# Nanobody design against a Streptomyces cold shock domain-containing protein

The target is a cold shock domain-containing protein from an unclassified Streptomyces.

Target sequence: MPRGVVKWFSPEKRWGVIARKEEEPDARVDSVAIQGCFRDQGLRAGDRVVFDVIVDSEGVRAENVRRAGGCC

Starting nanobody binder, numbered sequentially rather than by an antibody scheme: QVQLVESGGGLVQAGGSLRLSCAASRRLSYLGAVAWFRQAPGKEREFVAKINIVAGTTTYGDSVKGRFTISRDNAEYLVYLQMDSLKPEDTAVYYCAASRFYSSDNGESLYEYWGQGTQVTVSS

Co-folded model of the target and the binder:
Amino acid sequence: MPRGVVKWFSPEKRWGVIARKEEEPDARVDSVAIQGCFRDQGLRAGDRVVFDVIVDSEGVRAENVRRAGGCC
Amino acid sequence: QVQLVESGGGLVQAGGSLRLSCAASRRLSYLGAVAWFRQAPGKEREFVAKINIVAGTTTYGDSVKGRFTISRDNAEYLVYLQMDSLKPEDTAVYYCAASRFYSSDNGESLYEYWGQGTQVTVSS
């Protein structure tokens, strides 16, 4: 299951970036892709997450982003 | 950390061509995007071209569309900017920039790594 650490998230832009393994590009996370307890609180730098990876012409994107290790 | 070094700049007559190279200290597969920006004297730095490393798609600024081509080498350490039909207005310092993620936004603030720049001068 893909995992990462939130690099940054902008509430104003409504998107941010998740760092993955060093040899892999970072993944973009839009606010609409956030699930679980992060949905109300938003993402912050350092949050540990699990997610699905989508690769297309928009780059590497994260979907179904939620807390690593279970629900809140 | 990724270091970027530009090369290939110089003096060229209008209508001529140049190819710029950007050498990355890591394989390009570590990156989401590589882009070229340029800055003419007294002007703000402007977006020229970018390549989505994962998808291979390219994007160009309106002023260079149809004349410039961004590409990468098969060894995956070099990104090129082929500049054809050069005009005096293309005179600028050209910068290679890279980010670990790709965005459709062409803003320079999204780019994490920058080269020192290479001068391109197009004489009339």

All structures and binding effects described here are computed predictions, not measurements.

## 1. S103→L

The starting design is the first reference, the best design so far against which a mutant is judged. Its CDR3 residue S103 only grazes target W15 and R28. Is there any binding benefit from S103→L?

Prediction: None; it is a large liability. The mutant has no reliable binding pose. Leucine's branched side chain may fit poorly here, though the slight contacts of serine do not explain so large an effect.

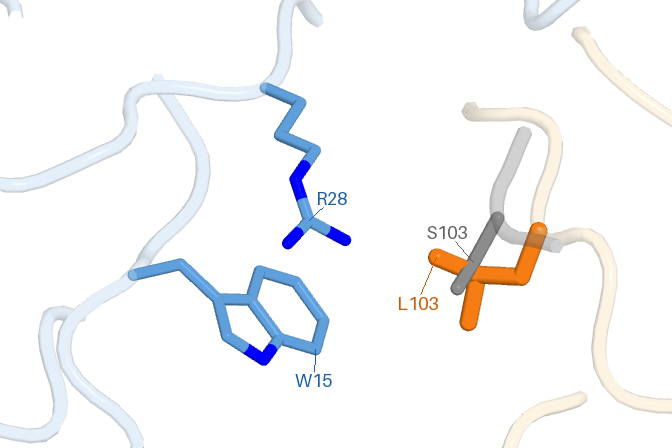
Binder S103→L beside target W15 and R28, with the old side chain gray, the new one orange and target residues blue. The close-ups each come from a single predicted structure, whose polar contacts are dashed; the text counts only contacts that most of the models share.

## 2. R26→N/V54→Y

Binder R26 in CDR1 forms a salt bridge with target E22, and V54 in CDR2 rests against target V60. Is R26→N/V54→Y deleterious to binding?

Prediction: Yes, deleterious. N26 makes no lasting contact, and Y54 lies against target V55 instead of V60. Binder Y30 also loses its packing with target E22, as does binder Y102 with target E58. Either the missing charge pair or the bulkier ring could be responsible.

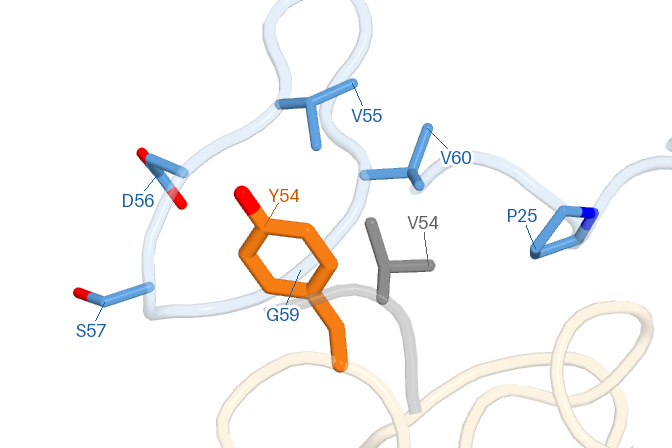
Binder V54→Y with target P25, V55, D56, S57, G59 and V60.

## 3. Y30→N/S104→R

Binder Y30 in CDR1 lies against target E22 and E23, while S104 in CDR3 brushes target E58. Is the Y30→N/S104→R mutant predicted to be the better binder?

Prediction: Yes, better, and it becomes the reference. N30 hydrogen-bonds to the backbone of target E22 and nestles against E23 and E24. R104 lies along target E58 and forms a salt bridge with it. A small polar amide and a positive charge both plausibly suit these acidic loops, but their contributions cannot be separated.

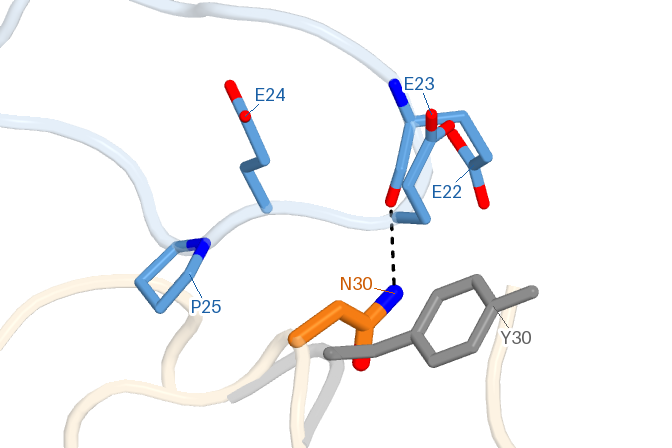
Binder Y30→N with target E22, E23, E24 and P25.

## 4. L31→V

Binder L31 in CDR1 has only a glancing contact with target P25. Would you expect L31→V to destabilise the complex?

Prediction: Yes, the complex is likely much less stable, and no dependable pose emerges. The contacts do not account for this. Leucine may support the shape of CDR1 in a way that the shorter, beta-branched valine cannot.

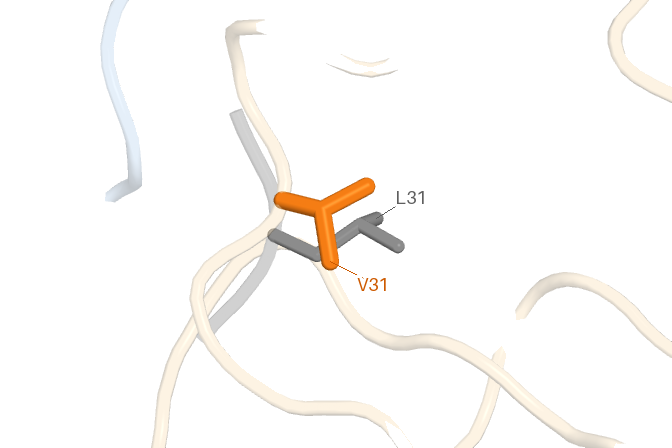
Binder L31→V, with no target residue near enough to be drawn.

## 5. S29→F/F101→Y

Binder S29 in CDR1 skims target E23 and P25. F101 in CDR3 sits on target W8, W15 and V17, a hydrophobic patch on the strands. Does S29→F/F101→Y bring any binding benefit?

Prediction: None; the pair is a major liability and leaves the pose uncertain. Phenylalanine may crowd the target loop, or tyrosine's hydroxyl may be awkward to bury on the patch. Neither substitution is tested alone.

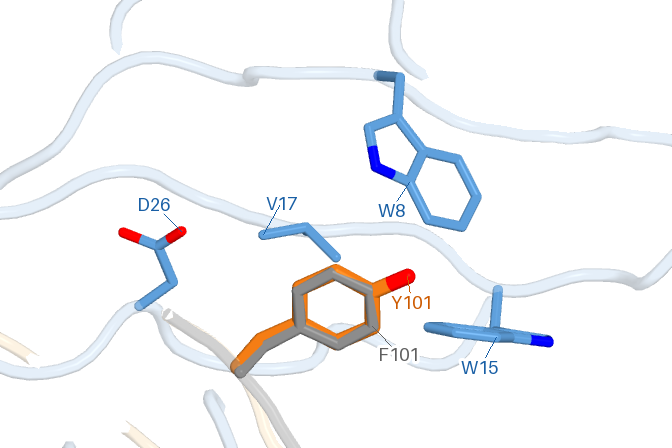
Binder F101→Y with target W8, W15, V17 and D26.

## 6. S29→T/N30→Y

Binder S29 lightly touches target E23 and P25, and N30 bonds to the backbone of target E22 while contacting E23 and E24. Is S29→T/N30→Y deleterious to binding?

Prediction: Yes, it weakens binding. T29 keeps the same faint contacts. Y30 lies against target E22 and E23 without the backbone hydrogen bond, and binder F101 loses contact with target W8. The missing bond is a plausible cause, though threonine may contribute.

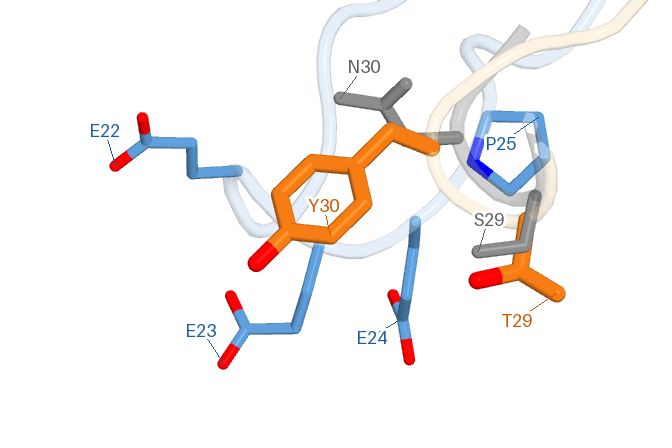
Binder S29→T/N30→Y with target E22, E23, E24 and P25.

## 7. N52→T/E112→L

Binder N52 in CDR2 hydrogen-bonds to the backbone of target S57. E112 in CDR3 forms a salt bridge with target K7 but also sits near the like-charged target D26. Is the N52→T/E112→L mutant predicted to be the better binder?

Prediction: No, far worse. T52 merely grazes target S57 and E58, and L112 has no stable contact. Binder T57 picks up a bond to the target S57 backbone, but binder R100 loses its bond to the target K21 backbone. The lost polar contacts appear to outweigh any relief from repulsion near D26.

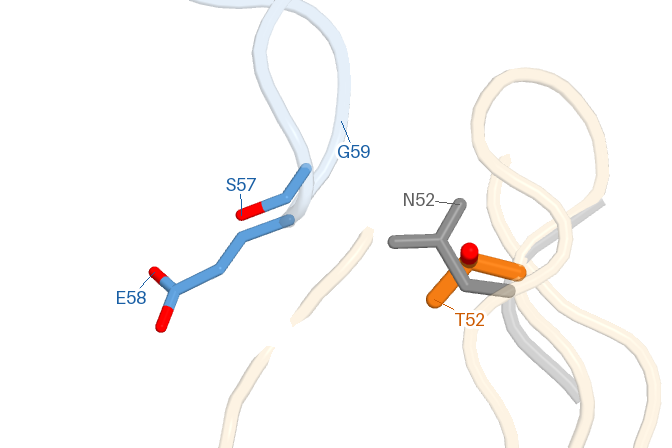
Binder N52→T with target S57, E58 and G59.

## 8. R100→N/R104→Y

Binder R100 in CDR3 hydrogen-bonds to the backbone of target K21, E22 and E24 and forms salt bridges with E22 and D26, despite the positive K7 nearby. It also lies against target D26, sharing a backbone-to-backbone bond. Binder R104 pairs with target E58. Would you expect R100→N/R104→Y to destabilise the complex?

Prediction: Yes, likely severely. No convincing pose remains. Both substitutions remove a positive charge facing acidic residues, and asparagine is probably too short to reproduce the bonding of R100.

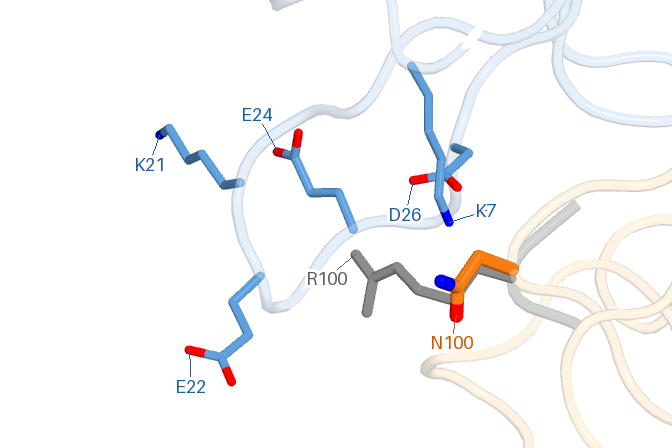
Binder R100→N with target K7, K21, E22, E24 and D26.

## 9. G32→A

Binder G32 in CDR1 makes marginal contact with target P25. Is any binding benefit gained from G32→A?

Prediction: None; it is a serious liability, with no well-defined pose. So faint a contact explains little. There may be no room for a methyl group, or the loop may need backbone angles that favor glycine.

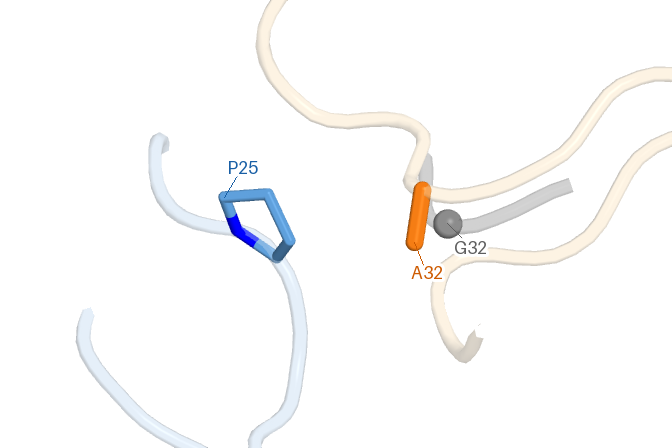
Binder G32→A beside target P25.

## 10. V54→D/E112→D

Binder V54 rests on target V60, and binder E112 pairs with target K7 near D26. Is V54→D/E112→D deleterious to binding?

Prediction: Yes, strongly deleterious, and the mutant has no reliable pose. D54 would put a charge against a nonpolar side chain, while D112 keeps its charge but may fall short of the lysine. Either could explain the loss.

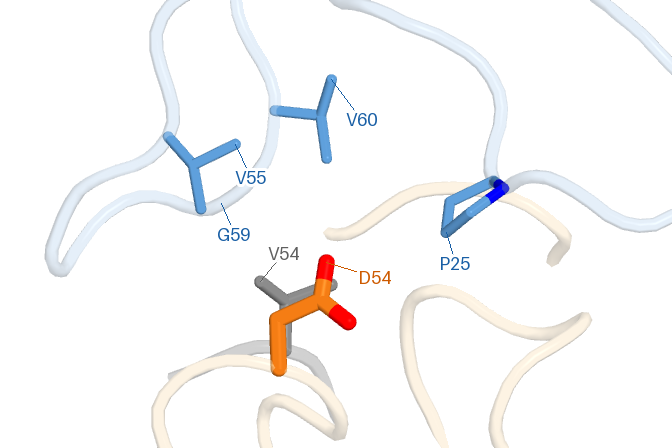
Binder V54→D, overlaid on the reference pose, with target P25, V55, G59 and V60.

## 11. R100→H

Binder R100 bonds to the backbone of the target's K21–E24 loop and pairs with target E22 and D26. Is the R100→H mutant predicted to be the better binder?

Prediction: No, much worse, with no credible pose. This single substitution shows that the modelled complex depends on arginine here. Histidine is shorter and mostly uncharged, so it probably cannot supply the same spread of hydrogen bonds and salt bridges.

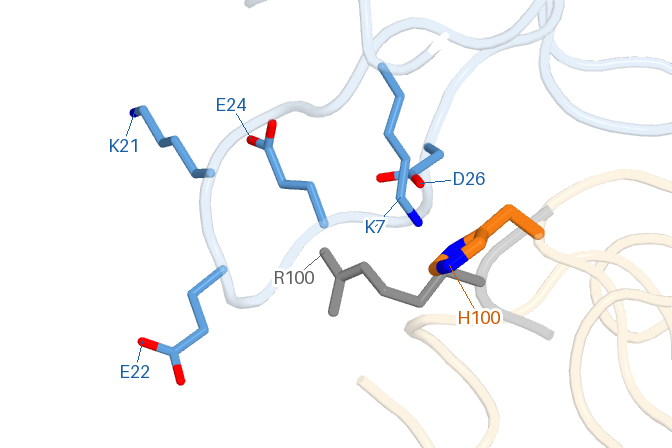
Binder R100→H with target K7, K21, E22, E24 and D26.

## 12. V54→L/R100→S

Binder V54 contacts target V60, while binder R100 engages target K21, E22, E24 and D26. Would you expect V54→L/R100→S to destabilise the complex?

Prediction: Yes, the complex is likely greatly destabilised, and its pose is unresolved. Serine lacks arginine's reach and charge. Given mutant 11, that could be enough to explain the result, so little can be concluded about leucine at 54.

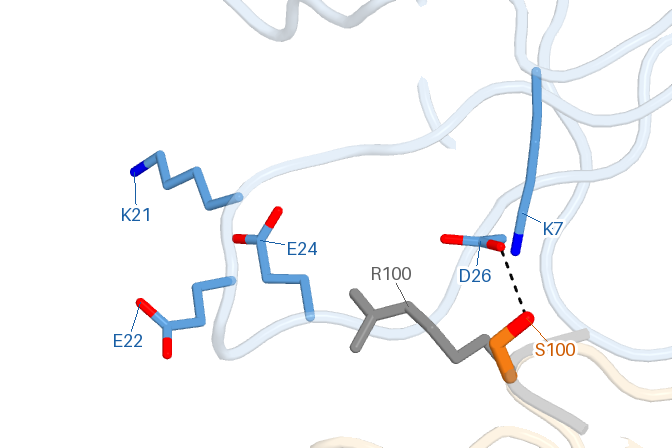
Binder R100→S with target K7, K21, E22, E24 and D26.

## 13. N30→Y/Y102→R

Binder N30 bonds to the backbone of target E22, and Y102 in CDR3 lies against target E58. Is there a binding benefit from N30→Y/Y102→R?

Prediction: No, it carries a heavy cost, and no dependable pose is found. Mutant 6 keeps a pose with Y30, which casts suspicion on R102. A nearby glutamate does not guarantee that arginine fits, and the flat tyrosine ring may matter more than added charge.

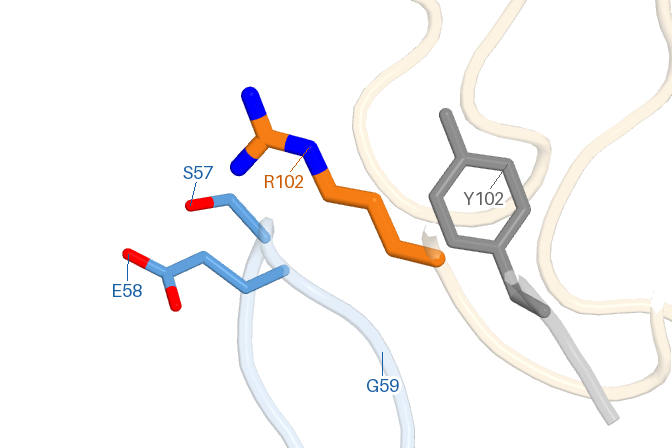
Binder Y102→R with target S57, E58 and G59.

## 14. A55→V

Binder A55 in CDR2 sits against target S57. Is A55→V deleterious to binding?

Prediction: No, it is advantageous, and this mutant becomes the reference. Binder V55 only brushes target D56, S57 and G59, but its neighbours adjust. Binder N52 moves its hydrogen bond from the backbone of target S57 to that of E58, and binder V54 gains contact with target G59. The gain may come from CDR2 seating better on this loop.

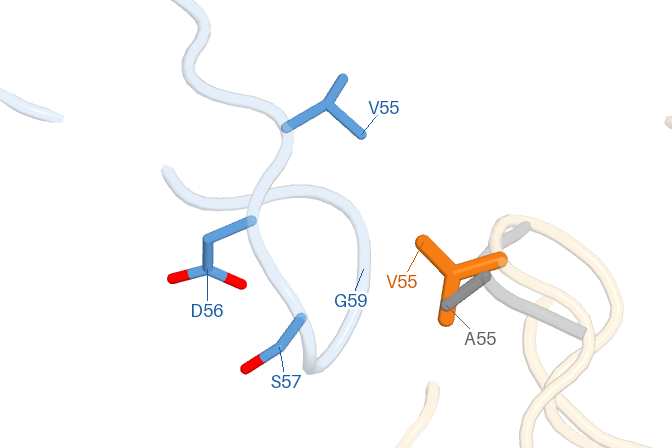
Binder A55→V with target V55, D56, S57 and G59.

## 15. G32→S/Y102→R

Binder G32 now has no persistent target contact, and Y102 still lies against target E58. Is the G32→S/Y102→R mutant predicted to be the better binder?

Prediction: No, far worse, without a trustworthy pose. As with alanine in mutant 9, even a small side chain at 32 may disturb CDR1. R102 again appears in a poor mutant, but its effect is not isolated.

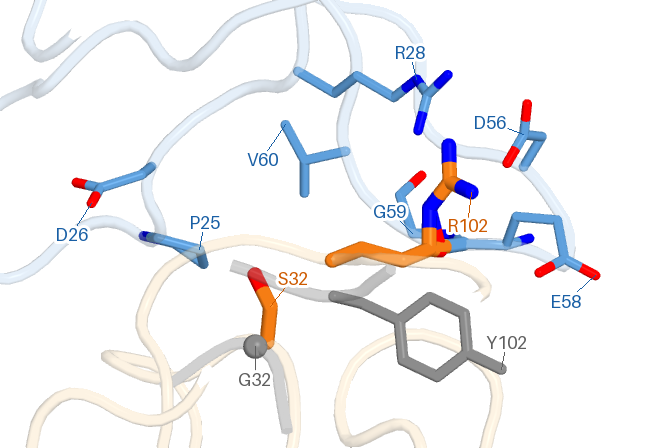
Binder G32→S/Y102→R with target P25, D26, R28, D56, E58, G59 and V60.

## 16. S99→A/S103→Y

In CDR3, binder S99 makes no lasting target contact, and S103 now rests on target W15. Would you expect S99→A/S103→Y to destabilise the complex?

Prediction: No, the complex is likely much more stable, and this mutant becomes the reference. A99 still has no steady contact, whereas Y103 covers target W8, W15 and V17 and hydrogen-bonds to W8. Binder F101 leaves W8 and gains target D26, A27 and R28. Binder R100 loses its packing with D26 but also its unfavorable closeness to K7.

A flat ring with a hydroxyl may suit the tryptophans in a way that leucine in mutant 1 does not. A99 could also help by shaping the loop, so tyrosine cannot take sole credit.

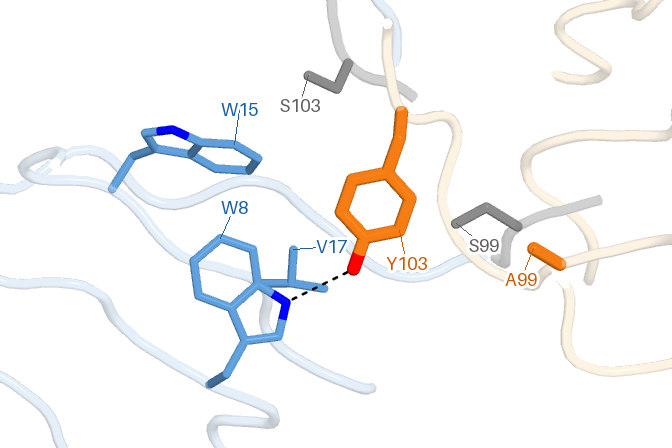
Binder S99→A/S103→Y with target W8, W15 and V17.

## 17. R26→Y/R104→S

Binder R26 forms a salt bridge with target E22, and binder R104 forms another with target E58. Is there any binding benefit from R26→Y/R104→S?

Prediction: None; it is a large liability, and the pose is no longer reliable. Neither replacement can pair its charge with a glutamate. The starting design has a pose with S104, so the cause may be Y26 or the combined loss.

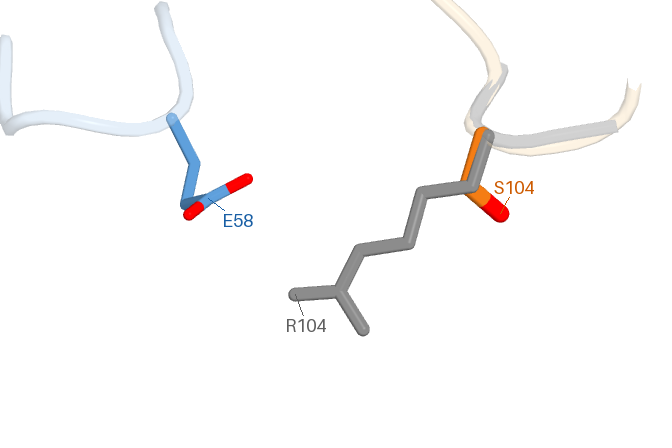
Binder R104→S, overlaid on the reference pose, with target E58.

## What this target wants from a binder

The best design overall is mutant 16, carrying Y30→N/A55→V/S99→A/S103→Y/S104→R. Its modelled interface is confident, and it is predicted to bind far better than the starting design.

Final sequence: QVQLVESGGGLVQAGGSLRLSCAASRRLSNLGAVAWFRQAPGKEREFVAKINIVVGTTTYGDSVKGRFTISRDNAEYLVYLQMDSLKPEDTAVYYCAAARFYYRDNGESLYEYWGQGTQVTVSS

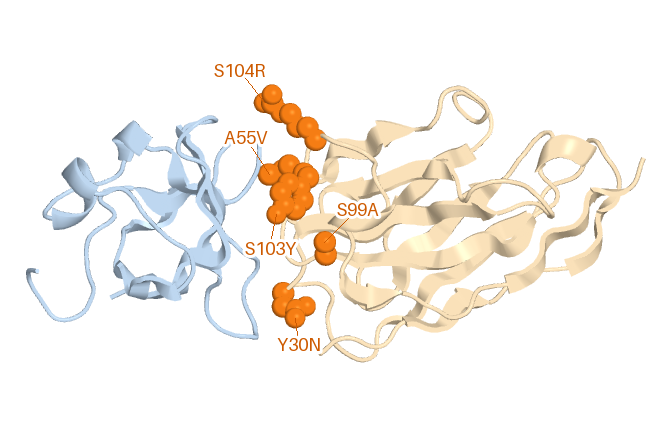
The final complex, with the target pale blue, the binder pale orange and side chains that differ from the start as orange spheres.

At the target's acidic E22–D26 stretch, the predictions favor positive charge and backbone hydrogen bonds. Binder R100 has the clearest support, accompanied by R26 and the small amide of N30. Elsewhere, binder R104 pairs with target E58, and binder E112 with target K7.

On the target's W8, W15 and V17 patch, they favor aromatic rings, supplied by binder F101 and Y103, with A99 nearby in CDR3. Along target S57–V60, they favor compact nonpolar valines at binder 54 and 55, with N52 bonding to the backbone.

The predictions argue against leucine at binder 103, replacing R100, or altering L31 and G32, which matter despite scarcely touching the target. Arginine at binder 102, tyrosine or aspartate at 54, and removal of the outlying salt bridges also look unfavorable, although that evidence comes only from paired substitutions.